Student: The target is an N-acetyltransferase from Actinomycetes, or possibly one domain of it: MEQPLVVPELAAGGGFALRAWRLSDVPLVREAADDDYIPLTTTVPSPWSESAAHAFVERQWGRAASGAGYPFVIVDPDGRPVGTVGLWLRELALGRATLGYWVVGSARGRGAAGIAVRAVAAWALKDLRIPRLELYVEPWNTASVRTAERAGFQREGLLRGWQEVGSERRDMYMYALLDGDPVPRAQA

The starting design is a 64-residue minibinder: DVEAQAFRQLSDRTLEEELAVIIALYSKASAPGADSEDDRASRELALKWLAALTEVMEENKRAQ

Predicted complex (target, then binder):
């Protein structure tokens, strides 16, 4: 059996923080469930129901407990949960891990995603000693492209028909970050 | 025991906040007329979490 993972608390810069999911984060799940895109690429329940939203939080605990990965909640400087970033370990035995994230619409445009992705990536490369991190972004999603690039990920190519989004197969840019890659300068 | 593991990581203040969430969920799902499948599922989750959270609180008392 894989050893259970403990999701740490991380300072993320800009007054943002990262922590494990809590039941008090259900309002964040509700806001994500109302988004047009988030439920298409995640297990966020849509349409929303009270029990499904609470069970979603329990599933995040289960993903860490089973060793599947580290699901962090992104907390803004005012203490509000605004999104998530996860580090997923399915291919860890091959020396790589994948990040996935979202930020709710009401909190976009404040750098939260980029700040959180940088913090998790740094922690994964340095503290967990994972040699390669990957991010997949649909080409149309210019905000996520900027997030990946500002976090120091480098585009390696286009993966055709890579991932199902809703009911369609979508192309994804492959972004990767290795330990020792140049760290871009922080920008406001 | 996933629930208990999650609760053990929390401070006493945060445990009290989580307890309030569990109680609110149960109360809403038990209100007059609350007899949907979602209400029943919500009550079941709340009771499971309440049991796990109170066990963690008892464990914390015994450790002091």
């Amino acid at each position: 059996m894989e050893q259970p993972l403990v999701v740490p608390e991380l300072a993320a810069g800009g007054g943002f923080a990262l922590r494990a999911w809590r039941l008090s984060d259900v309002p964040l799940v509700r806001e994500a469930a109302d988004d047009d895109y988030i439920p298409l690429t995640t297990t966020v329940p849509s349409p929303w129901s009270e029990s499904a939203a609470h069970a979603f939080v329990e599933r995040q605990w289960g993903r860490a407990a089973s060793g599947a990965g580290y699901p962090f909640v992104i907390v803004d400087p005012d203490g509000r949960p605004v999104g998530t970033v996860g580090l997923w370990l399915r291919e860890l035995a091959l020396g790589r891990a994948t990040l996935g994230y979202w930020v709710v619409g009401s909190a976009r445009g404040r750098g939260a995603a980029g700040i959180a992705v940088r913090a998790v990536a740094a922690w994964a490369l340095k503290d967990l000693r994972i040699p390669r991190l990957e991010l997949y972004v649909e080409p149309w999603n210019t905000a996520s492209v900027r997030t990946a690039e500002r976090a120091g990920f480098q585009r390696e190519g286009l993966l055709r028909g890579w991932q199902e989004v809703g009911s369609e197969r979508r192309d994804m840019y492959m972004y990767a970050l290795l330990d020792g890659d140049p760290v871009p300068r922080a920008q406001a | 025991d996933v629930e208990a593991q999650a609760f053990r990581q929390l401070s006493d203040r945060t445990l009290e906040e989580e307890l309030a969430v569990i109680i609110a969920l149960y109360s809403k799902a038990s209100a007059p007329g609350a007899d949907s499948e979602d209400d029943r599922a919500s009550r079941e989750l709340a009771l499971k979490w309440l049991a796990a959270l109170t066990e963690v609180m008892e464990e914390n008392k015994r450790a002091q």

Where do they meet?

Tutor: At target L23, S24 and a helical stretch from E50 to A65, with loop residues such as R22 and S49 alongside. The binder's first helix lies against target W61, its second crosses R22 to S24 and reaches E50, and its third runs from S49 to E58. Every structure and binding verdict here comes from computation, not experiment. Each variant is compared with the best design so far, the reference.

Student: If the binder carried E3D, F7Y and E18Y, would it bind more strongly?

Tutor: No, it is predicted to bind far more weakly, with no reliable pose. In the reference, binder F7 rests on target L23 and W61, and binder E18 hydrogen-bonds to S24 and the backbone of L23 and S24. Tyrosine may suit neither spot, but the substitutions cannot be judged separately.

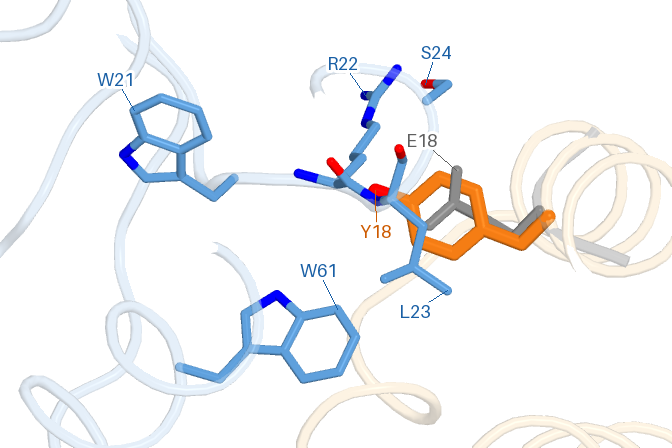
E18Y overlaid on the reference pose near target R22, L23 and S24, with the old side chain gray, the new one orange and target residues blue. Only one of the repeated predictions is pictured each time, with dashes for its possible hydrogen bonds; the text counts only contacts that most of the models share.

Student: How do V2R, V21I and D38Q affect the bound state?

Tutor: It is greatly destabilised in the prediction, leaving the placement uncertain. Binder V2 and V21 normally touch target W61 and L23 respectively, while D38 hydrogen-bonds to target S49, S51 and nearby backbone. Longer, uncharged glutamine might disrupt that network, though any of the three could be responsible.

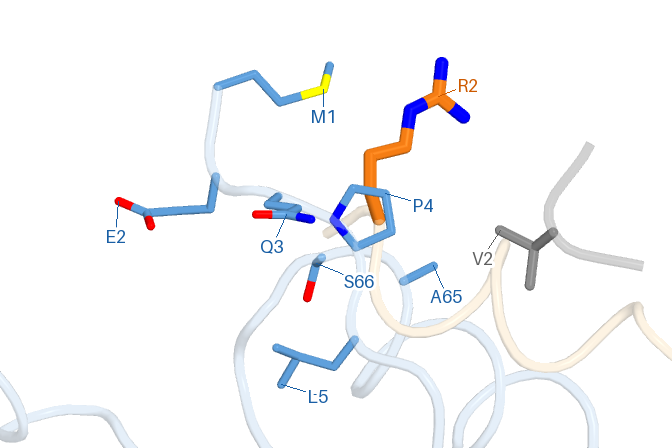
V2R overlaid on the reference pose, with target P4, A65 and S66.

Student: How does the A6G, E18Q, A41F variant compare with the reference?

Tutor: Its predicted affinity falls far short, and no convincing complex forms. Glycine removes the methyl group that meets target W61 and tends to loosen helices. Glutamine removes E18's charge, and phenylalanine adds bulk where A41 only grazes target S51. Their separate effects are unknown.

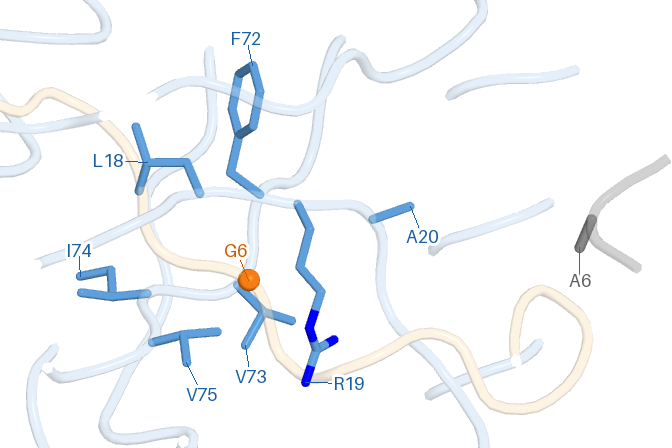
A6G overlaid on the reference pose, with target L18, R19, A20 and F72.

Student: Does L25D improve binding?

Tutor: No, it makes predicted binding much worse. Binder L25 lies against target E50 and H54. Aspartate gains a hydrogen bond to H54 but puts a negative charge beside E50, and binder D38 loses its bond to the E50 backbone. Repulsion and lost nonpolar contact probably outweigh the gain.

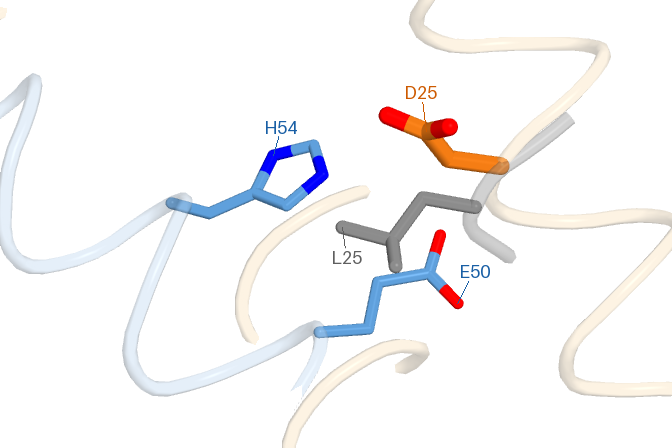
L25D with target E50 and H54.

Student: Should I expect E3R to boost binding?

Tutor: Yes, a boost is predicted. Binder E3 sits close to target E58, two negative charges together, whereas arginine forms a salt bridge there. That reversal plausibly explains the gain, even though binder K28 and K48 lose their salt bridges to target E50 and E58. This variant becomes the reference.

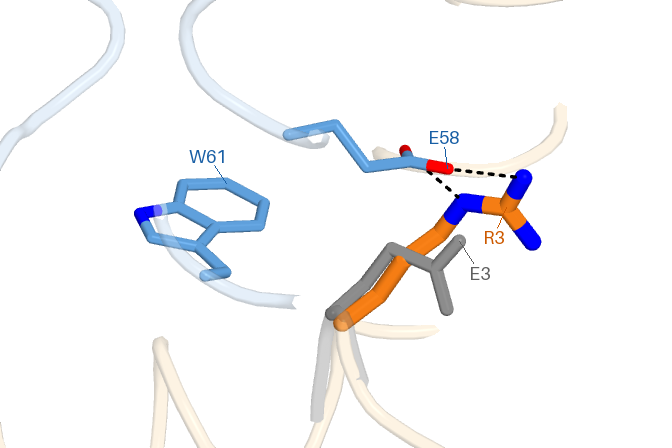
E3R with target E58 and W61.

Student: Would adding Q5L make binding stronger?

Tutor: No, it is expected to weaken sharply, with no dependable pose. Binder Q5 only brushes target P4 and A65, so its contacts do not explain so large an effect.

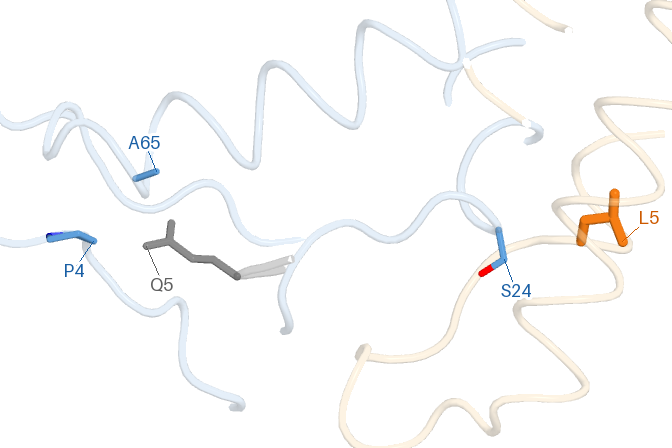
Q5L overlaid on the reference pose, with target P4, S24 and A65.

Student: What is the impact of L25E, D38H and L45Q on the bound state?

Tutor: The modelled complex is strongly destabilised. Binder E25 brings negative charge near target E50, as aspartate did. H38 gives up all of D38's hydrogen bonds and scarcely reaches target S51, while Q45 trades contact with S51 for a hydrogen bond to E58. The first two look costly, but neither is isolated.

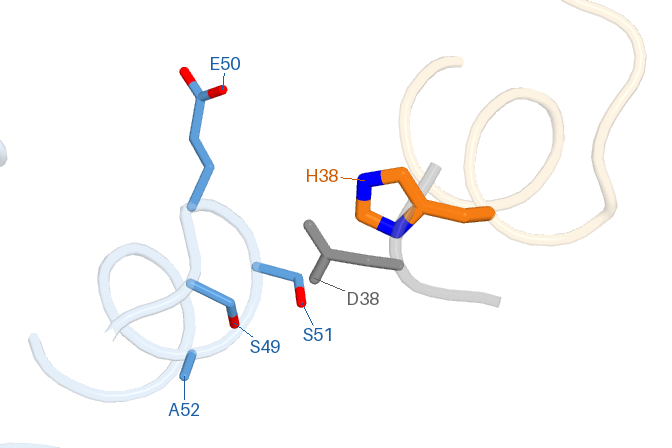
D38H with target S49, E50, S51 and A52.

Student: Where does the A41Q, S42Y, L45S variant stand against the reference?

Tutor: Far below it in predicted affinity. Binder Y42 gains contact with target E50, S51 and H54, including a hydrogen bond to H54. However, Q41 and S45 make no lasting target contact, and binder D38 loses its hold on S49. Perhaps the tyrosine cannot make up for those losses.

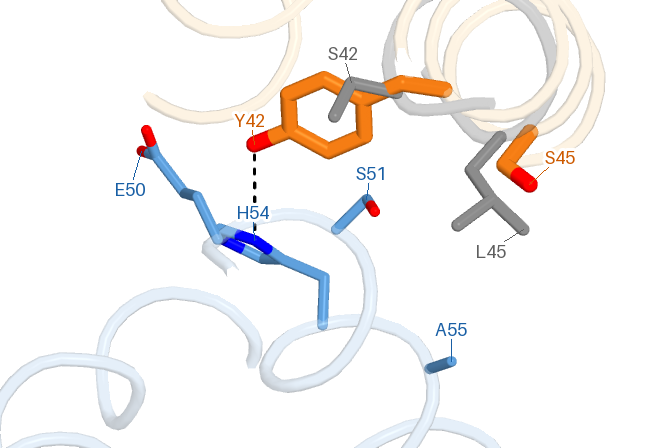
S42Y and L45S with target E50, S51, H54 and A55.

Student: Does V2P improve binding?

Tutor: No, predicted binding is worse. Proline touches target W61 and A65 just as valine does, so the local contacts offer no explanation. Its rigid backbone might alter the start of the binder's first helix.

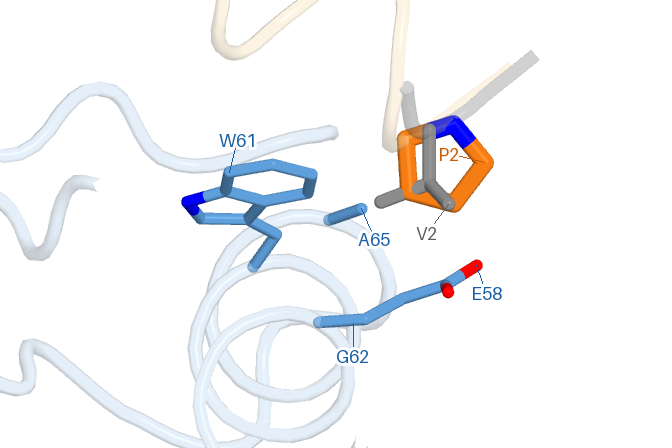
V2P with target E58, W61, G62 and A65.

Student: Should I expect a boost from R3M, F7R and K28W?

Tutor: No, expect a steep decline, with no trustworthy pose. Methionine cannot keep R3's salt bridge to target E58, and arginine puts a charge where F7 meets L23 and W61. Tryptophan replaces a lysine lying near target E50. Each could contribute.

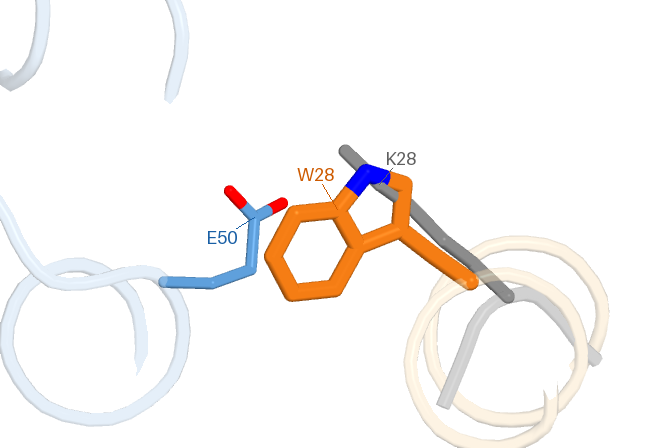
K28W overlaid on the reference pose, with target E50.

Student: With T14E, W49F and K61R, would the binder hold on more strongly?

Tutor: Yes, it is predicted to. Binder T14 simply touches target R22, while glutamate adds a salt bridge. Binder F49 gives up tryptophan's hydrogen bond to target E58 but nestles against L23, H54, E58 and W61. Binder position 61 stays clear of the target with either residue. Charge pairing and a better ring fit are both plausible causes. All three substitutions join E3R in the new reference.

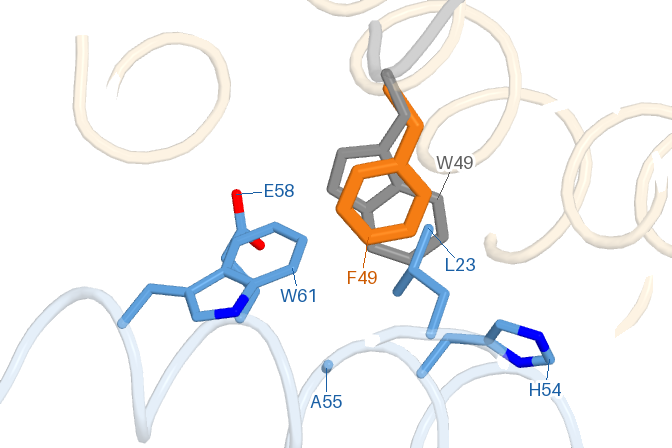
W49F with target L23, H54, A55, E58 and W61.

Student: How would you characterise the effect of R3F, E18D and L45E?

Tutor: The predicted bound state is much less stable. Binder F3 still touches target E58 and W61 but has no salt bridge. The shorter D18 pairs with target R22, yet loses the hydrogen bonds to the L23 backbone and S24 side chain. E45 replaces leucine's contact with H54 and A55 with a like charge near E58. The blame may be shared.

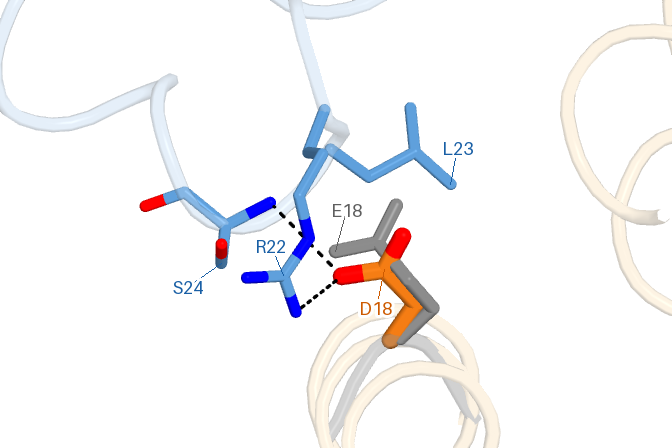
E18D with target R22, L23 and S24.

Student: How does the A6R variant compare in affinity?

Tutor: It falls short of the reference in the prediction. Arginine keeps alanine's contact with target W61 and hydrogen-bonds to the W21 backbone, but approaches the positive R22. Binder R3, F7 and L10 lose contact with W61, L23 and R22 respectively, suggesting that its bulk and charge displace its neighbours.

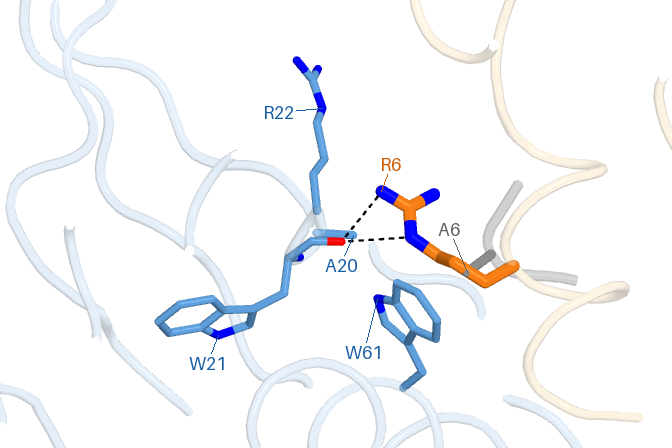
A6R with target A20, W21, R22 and W61.

Student: Do S27E, F49Y and N60K improve binding?

Tutor: No, computed binding gets worse. Binder positions 27 and 60 have no persistent target contact before or after. Y49 hydrogen-bonds to target E58, as tryptophan did, but loses W61, and binder E18 loses its bond to the S24 side chain. Ring fit may matter more than bonding to E58, though the other substitutions could act indirectly.

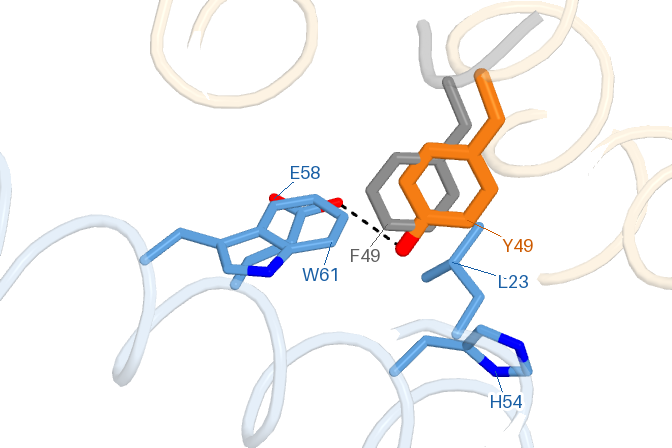
F49Y with target L23, H54, E58 and W61.

Student: Is E18F likely to boost binding?

Tutor: No, a large decline is predicted, and the binder finds no settled pose. Phenylalanine cannot make glutamate's hydrogen bonds to target L23 and S24. This single substitution shows that the position matters in the model, consistent with the poor variants carrying tyrosine, glutamine or aspartate there.

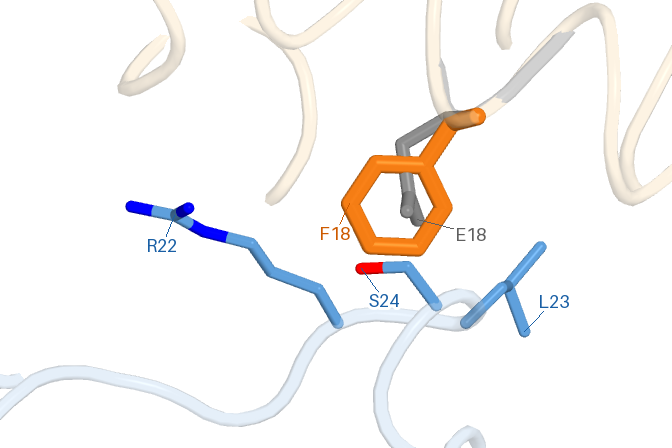
E18F overlaid on the reference pose, with target R22, L23 and S24.

Student: Which design is best overall?

Tutor: The one carrying E3R, T14E, W49F and K61R. It is predicted to bind far better than the start, with a confidently modelled interface: DVRAQAFRQLSDRELEEELAVIIALYSKASAPGADSEDDRASRELALKFLAALTEVMEENRRAQ

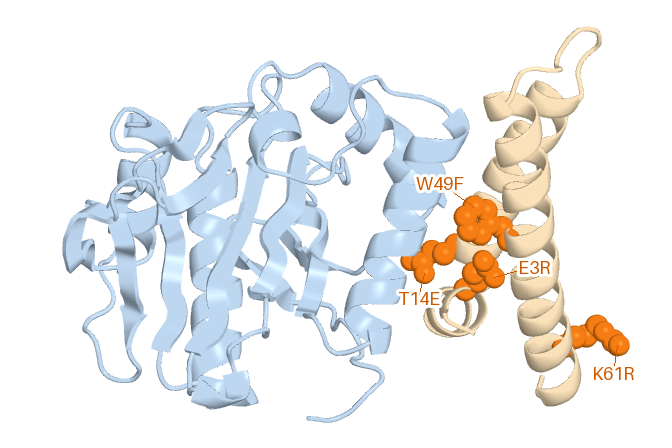
The whole final complex, with the target pale blue, the binder pale orange and side chains that differ from the start as orange spheres.

Student: So what does this target want from a binder?

Tutor: The predictions favor matched charges and backbone hydrogen bonds around a nonpolar core. On the binder, they favor arginine at 3 facing target E58, and glutamate at 18 bonding to L23 and S24. Glutamate at 14 facing R22 and aspartate at 38 bonding to S49 through S51 also look useful, though neither is tested alone.

In the core, binder A6, F7, V21, I22 and F49 cover target L23 and W61, while L25 and L45 lie against H54. The predictions favor keeping these nonpolar, with position 6 small, and retaining V2 and Q5. They argue against acids near target E50 or E58, a bulky positive residue near R22, and trading a well-fitting nonpolar side chain for an extra hydrogen bond.